The target is pseudoazurin from Pseudomonadota.

Target sequence: MKKTLTALAASAALLMLANPAHAAEHVVKMLNNGKEGGMVFEPAYLKVDVGDTVIFEPTNSGHQVRSLAVPEGITPWKSELDKPFTLKVDKEGLYFYDCPPHLMMAMIGIIQAGKATNREAVEKAFKANRGRMMMNGKRADKLLEAIQ

Starting nanobody, numbered sequentially along the chain: QVQLQESGGGLVQPGSSLRLSCAASGFTSDNYADHWVRQAPGKGPEWVSIIFWKSGIKNYATSVKGRFSISRDNPSKTLYLQMNSLRPEDSAVYYCAREEEYPLSDGRSETSIYRGQGTQVTVSS

Co-folded model of the target and the binder:
Amino acid sequence: MKKTLTALAASAALLMLANPAHAAEHVVKMLNNGKEGGMVFEPAYLKVDVGDTVIFEPTNSGHQVRSLAVPEGITPWKSELDKPFTLKVDKEGLYFYDCPPHLMMAMIGIIQAGKATNREAVEKAFKANRGRMMMNGKRADKLLEAIQ
Amino acid sequence: QVQLQESGGGLVQPGSSLRLSCAASGFTSDNYADHWVRQAPGKGPEWVSIIFWKSGIKNYATSVKGRFSISRDNPSKTLYLQMNSLRPEDSAVYYCAREEEYPLSDGRSETSIYRGQGTQVTVSS
């Protein structure tokens, strides 16, 4: 039984090591071009455990991250332009966010930790911003559908 | 009353240059970013370029990088797009857009987005 965790690959072959519970680190890239098109967080939907850390990396210039809806008790956050941002996921629920200068292009993302306890608040924030997404609206709608 | 108005489009031959202008009026915020966006017939909108007013950071779509240049003149409140080495695939209606960010009382911020009516660019041999 070993403490070593394999990378983010979802492999069932971790094979029989005693894993002390410990937080994982996740990377979300802020990209000019990604698999889902222009101006994306990658991955746009990220399932994590409470206690995990998410690192937002401004891989390309001109990006930042702002919370649009977070679980109750979490203070809204916003990175500085072109600065990495580290989120400690301290509470169960949904963390909905955007890149403010690219909201027009639906540069948004969702982190889910456990159950979607604040789904209604996230759906309200999404609806309030959906009219601002002049491009990639179908991509945005698909992201909302990923919530488990 | 917020307004953005594009001008400077036209019909040109491949390899030509054009400069587009976008006049902005009625805005009260100094925390904004300006964009150029284009839309060709039968296609979805395509982002072209951004300039941040405070930092002056500029960025470009890969399809135009090295050929197009975004700039601004702060006294005249005018945004420009210099388009060099124009190609037929650059033919589109070009729009300027402004994203303004302002703080809310609860520490969050909100973004308003404005777009002009567009100016036609046609590159044809």

All structures and binding effects described here are computed, not measured.

## Variant 1

Ile50Pro + Arg108Thr lowers predicted affinity, so the starting design remains the template. In the binder's CDR2, Ile50 grazes target Pro101 and His102, whereas proline makes no lasting contact. In CDR3, Thr108 keeps the arginine's packing against target Pro76 and adds Trp77. Little contact is lost, so the cost may lie in proline straining the binder's backbone, although the two mutations are not separated.

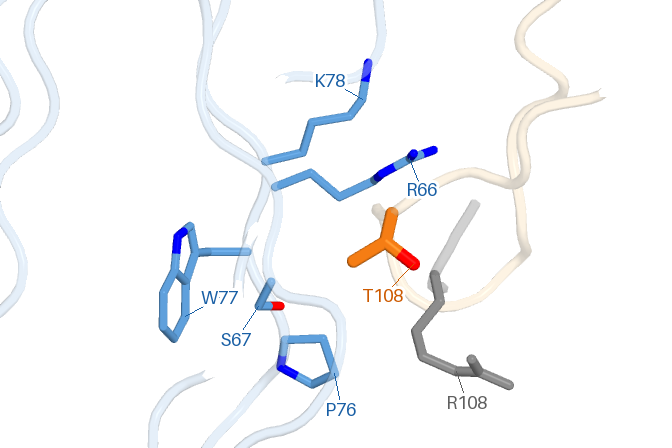
Arg108Thr near target Pro76 and Trp77, with the old side chain in gray, the new one in orange and target residues in blue. Each close-up shows one of several predicted models, with close polar atoms joined by dashes; only those that persist from model to model count as bonds in the text.

## Variant 2

With Ser105Gly + Ile113Val, the modelled interface improves, and this variant becomes the template. Neither serine nor glycine at CDR3 position 105 engages the target consistently. Val113 retains the isoleucine's contacts with target Met104 and Arg132 and also meets Met134. Binder Glu99 gains a hydrogen bond to the backbone of target Leu103, against which binder Thr111 now packs. CDR3 may be settling more closely onto the target, but neither mutation can be credited alone.

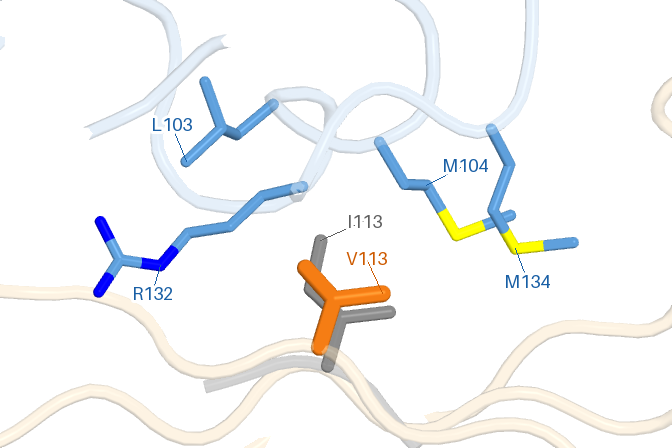
Ile113Val among target Leu103, Met104, Arg132 and Met134.

## Variant 3

Thr111Gln is expected to hurt binding considerably and is not kept. Binder Thr111 hydrogen-bonds to target Arg66, rests against Leu103 and bonds through its own backbone to Arg132. Glutamine preserves all of this and adds a hydrogen bond to the backbone of target Pro100. The contacts do not explain the loss; a longer, more flexible side chain may be costly to fit here.

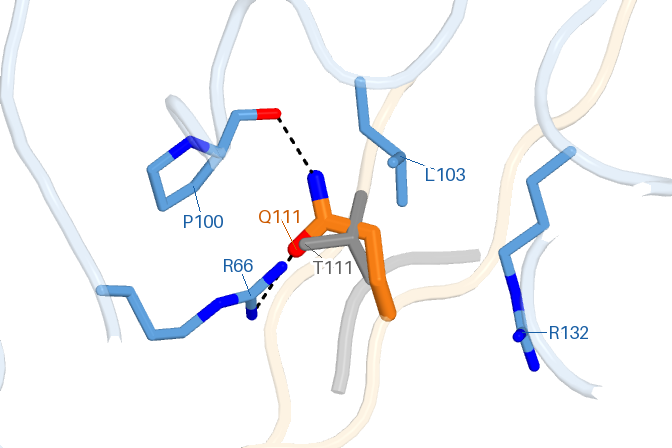
Thr111Gln with target Arg66, Pro100, Leu103 and Arg132.

## Variant 4

Predicted affinity is much lower for Gly107Ala + Arg108Lys, and the template stands. Binder Gly107 brushes target Pro76 and binder Arg108 lies against it, but neither replacement holds a contact. The nanobody shifts, bringing its Leu104 onto target Trp77 and Lys78, while its Glu99 loses hydrogen bonds to the backbone of target Leu103 and Met104 as well as packing on Met104. Altering this part of CDR3 appears to disturb contacts well beyond it.

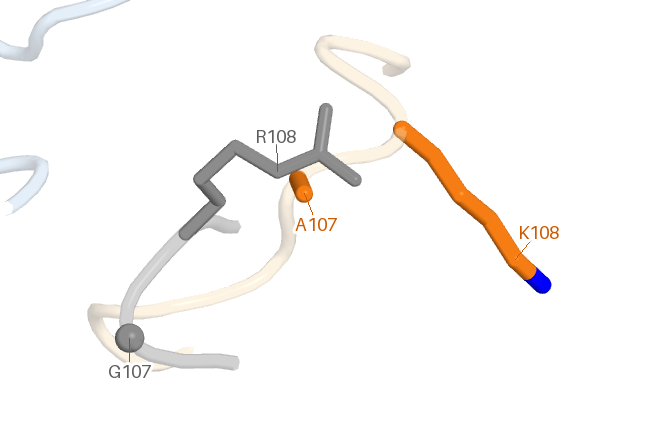
Gly107Ala + Arg108Lys, with the template superposed on the variant's pose.

## Variant 5

Asp106Ser + Thr111Ile makes the modelled interface deteriorate sharply and is dropped. In the template, Asp106 only skims target Pro76, whereas Thr111 engages target Arg66, Leu103 and Arg132. The variant cannot be placed reliably, so its contacts are unknown. Isoleucine adds bulk and lacks a hydroxyl for target Arg66, a plausible cost that cannot be separated from the loss of the aspartate.

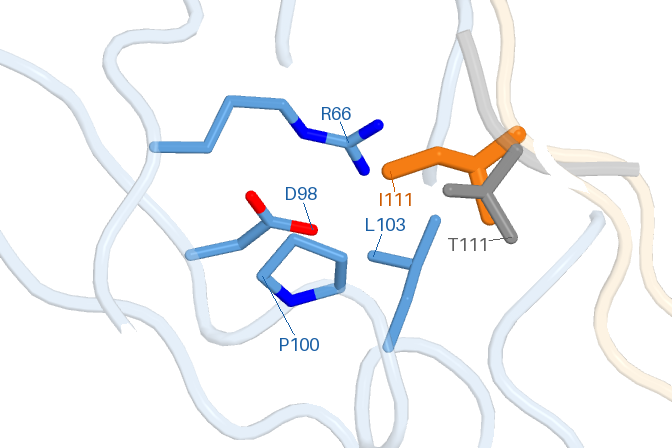
Thr111Ile superposed on the template's pose, near target Arg66, Asp98, Pro100 and Leu103.

## Variant 6

Gly107Ala alone gives much lower predicted affinity and is not retained. The glycine's light contact with target Pro76 disappears and the binder moves. Its Arg108 leaves target Pro76, its Ser109 loses a hydrogen bond to target Arg66, and its Glu110 stops packing against target Arg132. Glycine probably permits a loop shape that alanine disfavors, which could also account for variant 4.

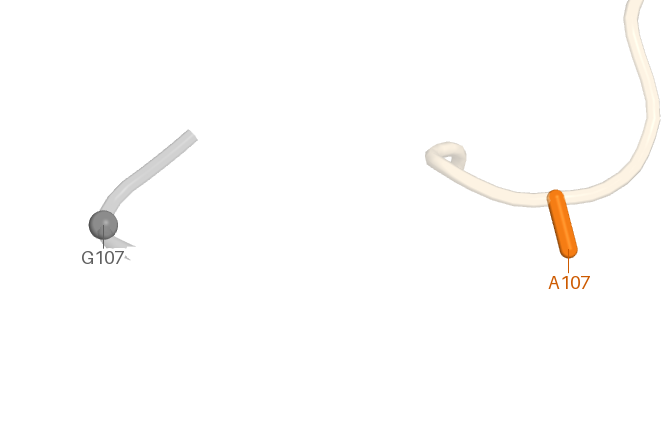
Gly107Ala, with the template overlaid on the variant's pose.

## Variant 7

Ser109Thr leaves predicted affinity essentially unchanged, and the template keeps serine. Both residues carry a hydroxyl, and both hydrogen-bond to target Arg66. The extra methyl group seems to be tolerated, while a new contact between binder Ile50 and target His102 brings no evident benefit.

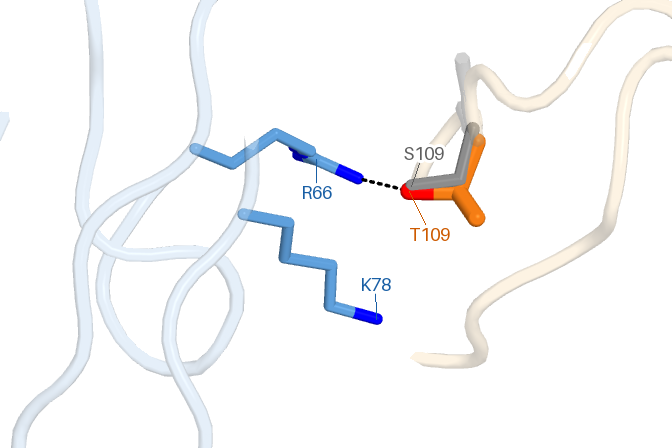
Ser109Thr beside target Arg66 and Lys78.

## Variant 8

The modelled interface deteriorates severely with Glu99Thr + Thr111Arg, which is set aside. Binder Glu99 normally lies against target Pro101 and Met104 and hydrogen-bonds to the backbone of Leu103 and Met104. No dependable pose emerges for the variant. Threonine may be too short to replace the glutamate, and arginine at binder position 111 would put a bulky positive group near target Arg66 and Arg132.

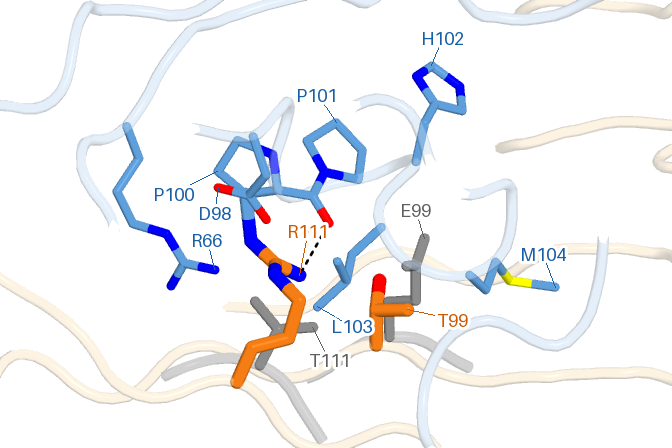
Glu99Thr + Thr111Arg with target Arg66, Asp98 and the Pro100 to Met104 segment.

## Variant 9

Thr111Val is expected to hurt binding greatly, so the template is unchanged. Valine has nearly the shape of threonine, but a methyl replaces the hydroxyl that can bond to target Arg66. That polar contact may matter in this template, although the variant's placement is too uncertain to show what valine does instead.

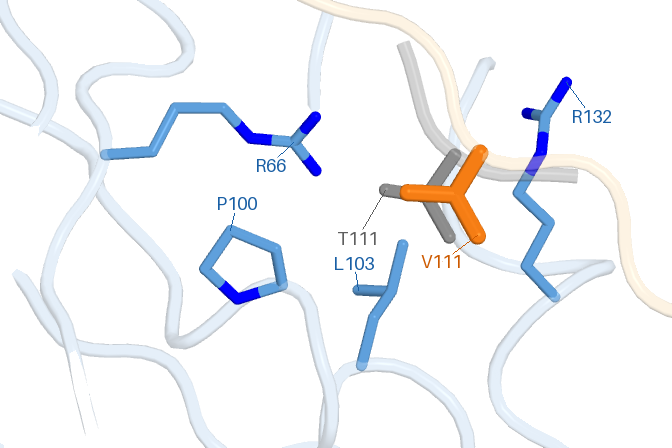
Thr111Val among target Arg66, Pro100, Leu103 and Arg132.

## Variant 10

Predicted affinity is higher with Val113Trp, which is carried forward. Like valine, tryptophan packs against target Met104, Arg132 and Met134, and it adds a hydrogen bond to the Arg132 backbone. Binder framework residues Val37 and Pro45 now reach target Met134. In exchange, binder Pro45 leaves target Met135, binder Ala97 leaves target Met104, and binder Glu99 loses its bond to target Leu103. The indole likely suits this site by offering flexible methionines a broad surface while also supplying a hydrogen-bond donor.

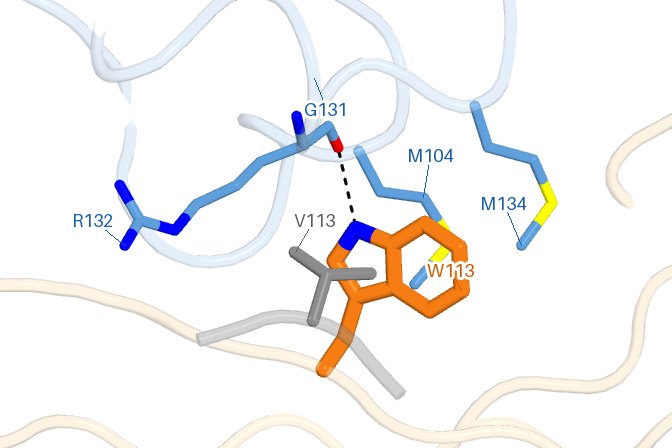
Val113Trp with target Met104, Gly131, Arg132 and Met134.

## Variant 11

Tyr32Arg lowers predicted affinity markedly and is discarded. The tyrosine, in the binder's CDR1, has no persistent target contact, whereas arginine brings its positive charge close to target Lys78. Repulsion is the likely cause. Restored packing of binder Pro45 on target Met135 and binder Ala97 on target Met104 does not compensate.

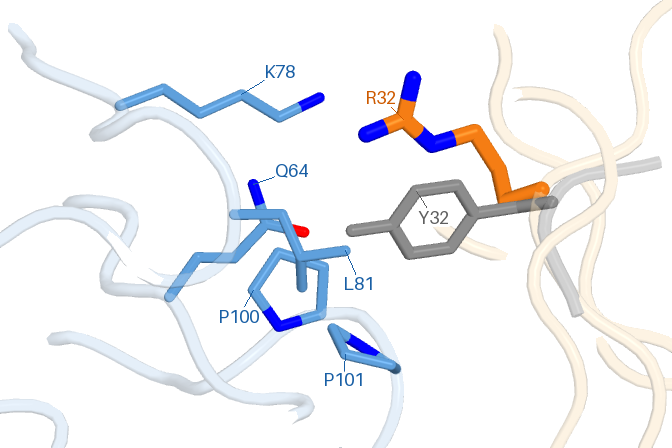
Tyr32Arg near target Gln64, Lys78, Pro100 and Pro101.

## Variant 12

With Phe52Ala + Arg108Tyr, the modelled interface deteriorates, and neither mutation is kept. In CDR2, Phe52 covers target Gly62, Leu81 and Pro101, while alanine scarcely reaches Leu81. Binder Tyr108 keeps the contact with target Pro76, extends over Ser67, Leu68 and Ala69, and hydrogen-bonds to the Val70 backbone. Binder Glu99 gains a bond to target Met104, but the Ser109 backbone loses one to target Arg66. Removing the Phe52 ring may outweigh the gains, though neither mutation is tested alone.

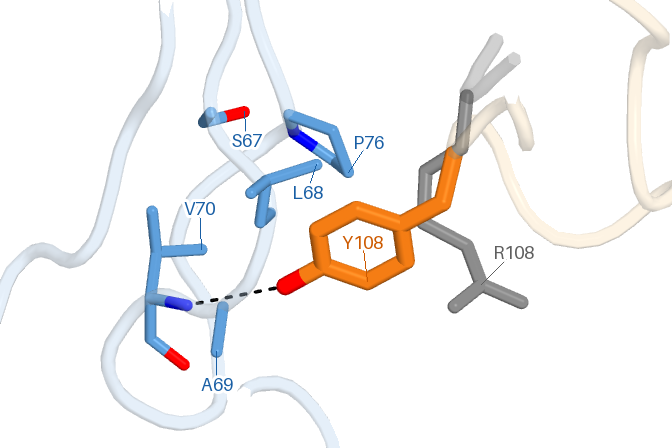
Arg108Tyr alongside target Ser67, Leu68, Ala69, Val70 and Pro76.

## Variant 13

Arg108Lys + Ser112Asp is expected to hurt substantially, leaving the template as it is. Aspartate turns the faint contact between binder Ser112 and target Arg132 into a salt bridge, but lysine loses the arginine's packing on target Pro76. Keeping a positive charge at binder position 108 seems insufficient to preserve that contact. The aspartate could also carry a cost in an already acidic CDR3.

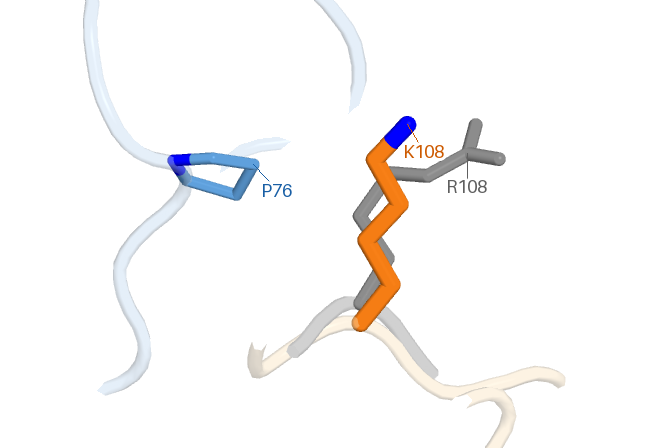
Arg108Lys near target Pro76.

## Variant 14

Tyr32Leu + Thr111Val gives higher predicted affinity and becomes the template. Unlike the tyrosine, binder Leu32 packs against target Pro100 and Pro101. Binder Val111 trades a hydrogen bond to target Arg66 for packing on Arg66 and Pro100, and keeps its backbone bond to Arg132. Binder Glu101 loses its salt bridge to target Arg66.

The two aliphatic side chains plausibly form a shared nonpolar patch around target Pro100. Thr111Val alone is strongly unfavorable in variant 9, so its effect appears to depend on context: Leu32, the Trp113 acquired since, or both may accommodate or offset it.

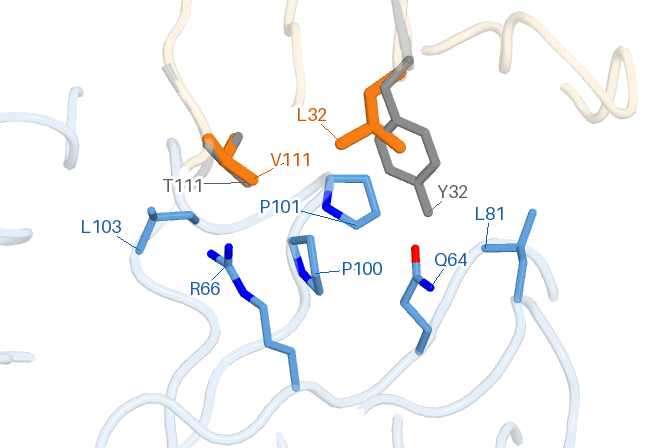
Tyr32Leu + Thr111Val with target Arg66, Pro100, Pro101 and Leu103.

## Variant 15

Predicted affinity is far lower for Ile50Leu + Ile57Trp, and the template keeps both CDR2 isoleucines. They touch the target only lightly, Ile50 at Pro101 and His102, and Ile57 at Ser61, Leu81 and Asp82. The variant has no trustworthy bound arrangement from which to read contacts. Crowding by tryptophan and altered packing within the binder are both possible.

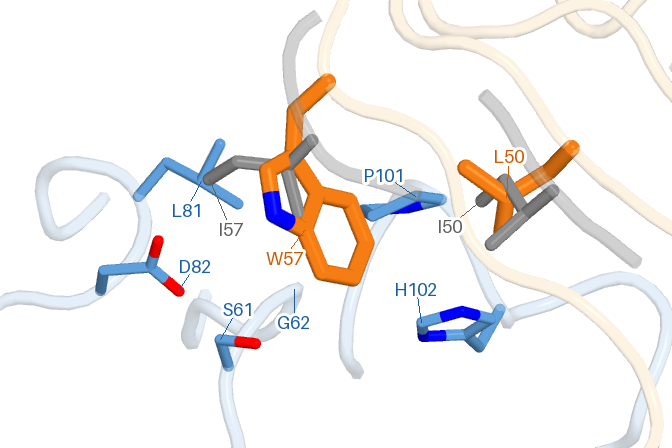
Ile50Leu + Ile57Trp near target Ser61, Leu81, Asp82, Pro101 and His102.

## Variant 16

Leu32Trp causes a large deterioration of the modelled interface and is not adopted. The leucine's packing on target Pro100 and Pro101 is lost, and tryptophan finds no stable partner. A new hydrogen bond from binder Asn59 to target Asn32 does not make up the difference. Since tyrosine also fails to engage from here, the site seems to suit a compact aliphatic group better than an aromatic one.

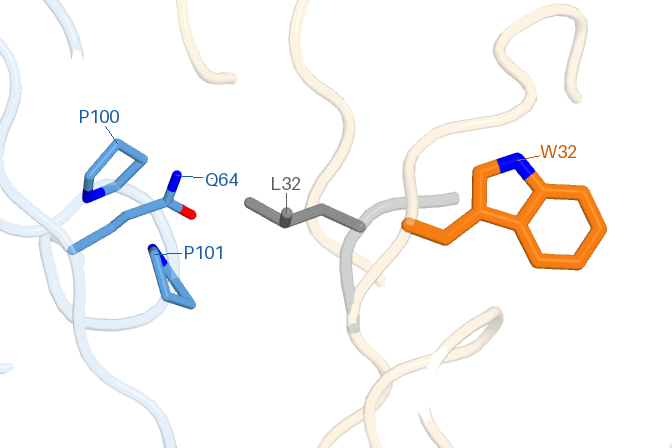
Leu32Trp with target Gln64, Pro100 and Pro101.

## Variant 17

Glu99Asp + Trp113Val is expected to hurt binding heavily, and the template is retained. The shorter Asp99 still meets target Pro101 but no longer reaches Met104. Val113 keeps the tryptophan's packing partners without the hydrogen bond to the backbone of target Arg132. Binder Val37 and Pro45 lose target Met134, though packing is gained elsewhere on target Leu103, Met104 and Met135. Variant 10 suggests that losing tryptophan contributes; the aspartate's share is unresolved.

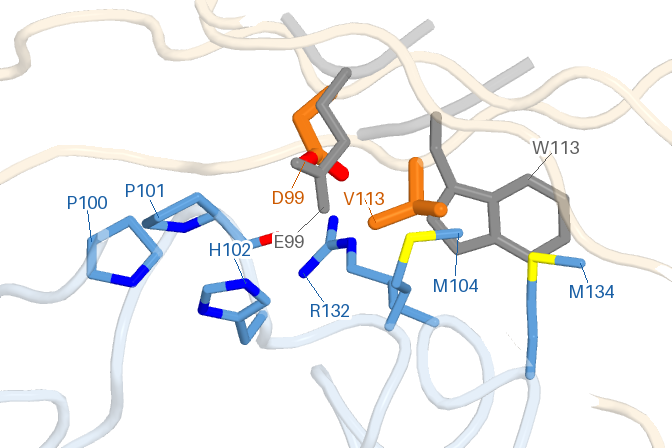
Glu99Asp + Trp113Val among target Pro101, Met104, Arg132 and Met134.

## Variant 18

For Leu32Asp + Ile57Met, predicted affinity is much lower, and the pair is not kept. Binder Met57 packs against target Ser61, Gly62, Leu81 and Asp82, a surface that isoleucine hardly meets. However, Asp32 gives up the leucine's contacts with target Pro100 and Pro101. In the displaced pose, binder Glu99 leaves target Pro101 and Met104, and binder Val37 moves from target Met135 to Met104. A carboxylate is probably a poor partner for the proline rings, although methionine may also contribute to the shift.

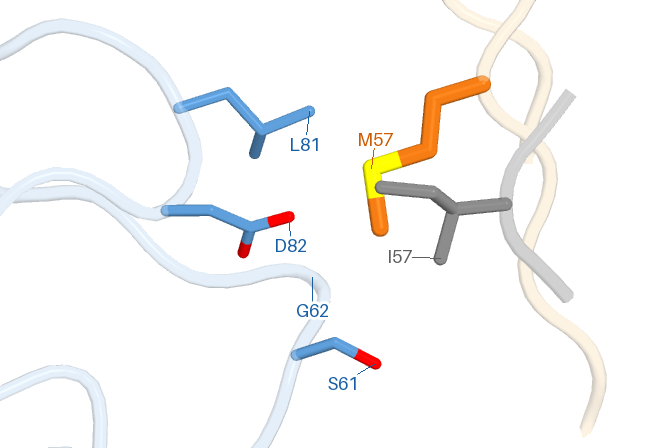
Ile57Met beside target Ser61, Gly62, Leu81 and Asp82.

## Final design and target preferences

The highest-ranked design is variant 14, which carries Tyr32Leu + Ser105Gly + Thr111Val + Ile113Trp relative to the start. Its predicted affinity is much higher than that of the starting nanobody, and its interface is modelled with confidence.

Final sequence: QVQLQESGGGLVQPGSSLRLSCAASGFTSDNLADHWVRQAPGKGPEWVSIIFWKSGIKNYATSVKGRFSISRDNPSKTLYLQMNSLRPEDSAVYYCAREEEYPLGDGRSEVSWYRGQGTQVTVSS

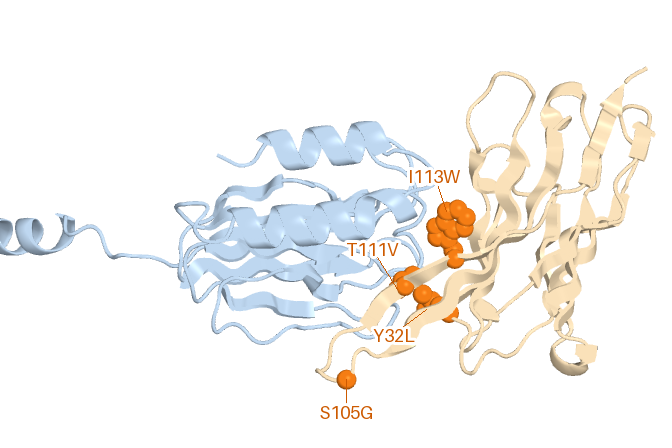
The final complex, with the target in pale blue, the binder in pale orange and side chains that differ from the start as orange spheres.

The predictions favor nonpolar cover for the target's loop methionines and prolines. Binder Trp113 suits target Met104, Met134 and the Arg132 backbone, while framework Val37, Pro45 and Trp47 together cover target Met39, Met105, Met134 and Met135. Around target Pro100 and Pro101, the favored binder has an aliphatic Leu32, an aromatic Phe52 and the reach of Glu99. Position 111 appears to need a small branched side chain, with valine favored only in the company of Leu32 and Trp113.

Polar contacts complete the modelled interface. Binder position 109 offers target Arg66 a hydroxyl from either serine or threonine, and binder Glu101 and Glu110 pair with target Lys78 and Arg132. Binder His35 and Asn59 bond to the target backbone at Pro101 and Ser61; like those two glutamates, they are not tested by mutation. Near target Pro76, the predictions favor keeping binder Gly107 and, less certainly, Arg108.

The predictions argue against charged or large aromatic residues at binder position 32, larger side chains at 111 and even alanine at 107. Replacing Ile50, Phe52, Ile57 or Glu99 also looks risky, though that evidence comes only from paired mutations. An added hydrogen bond or salt bridge does not by itself ensure higher predicted affinity.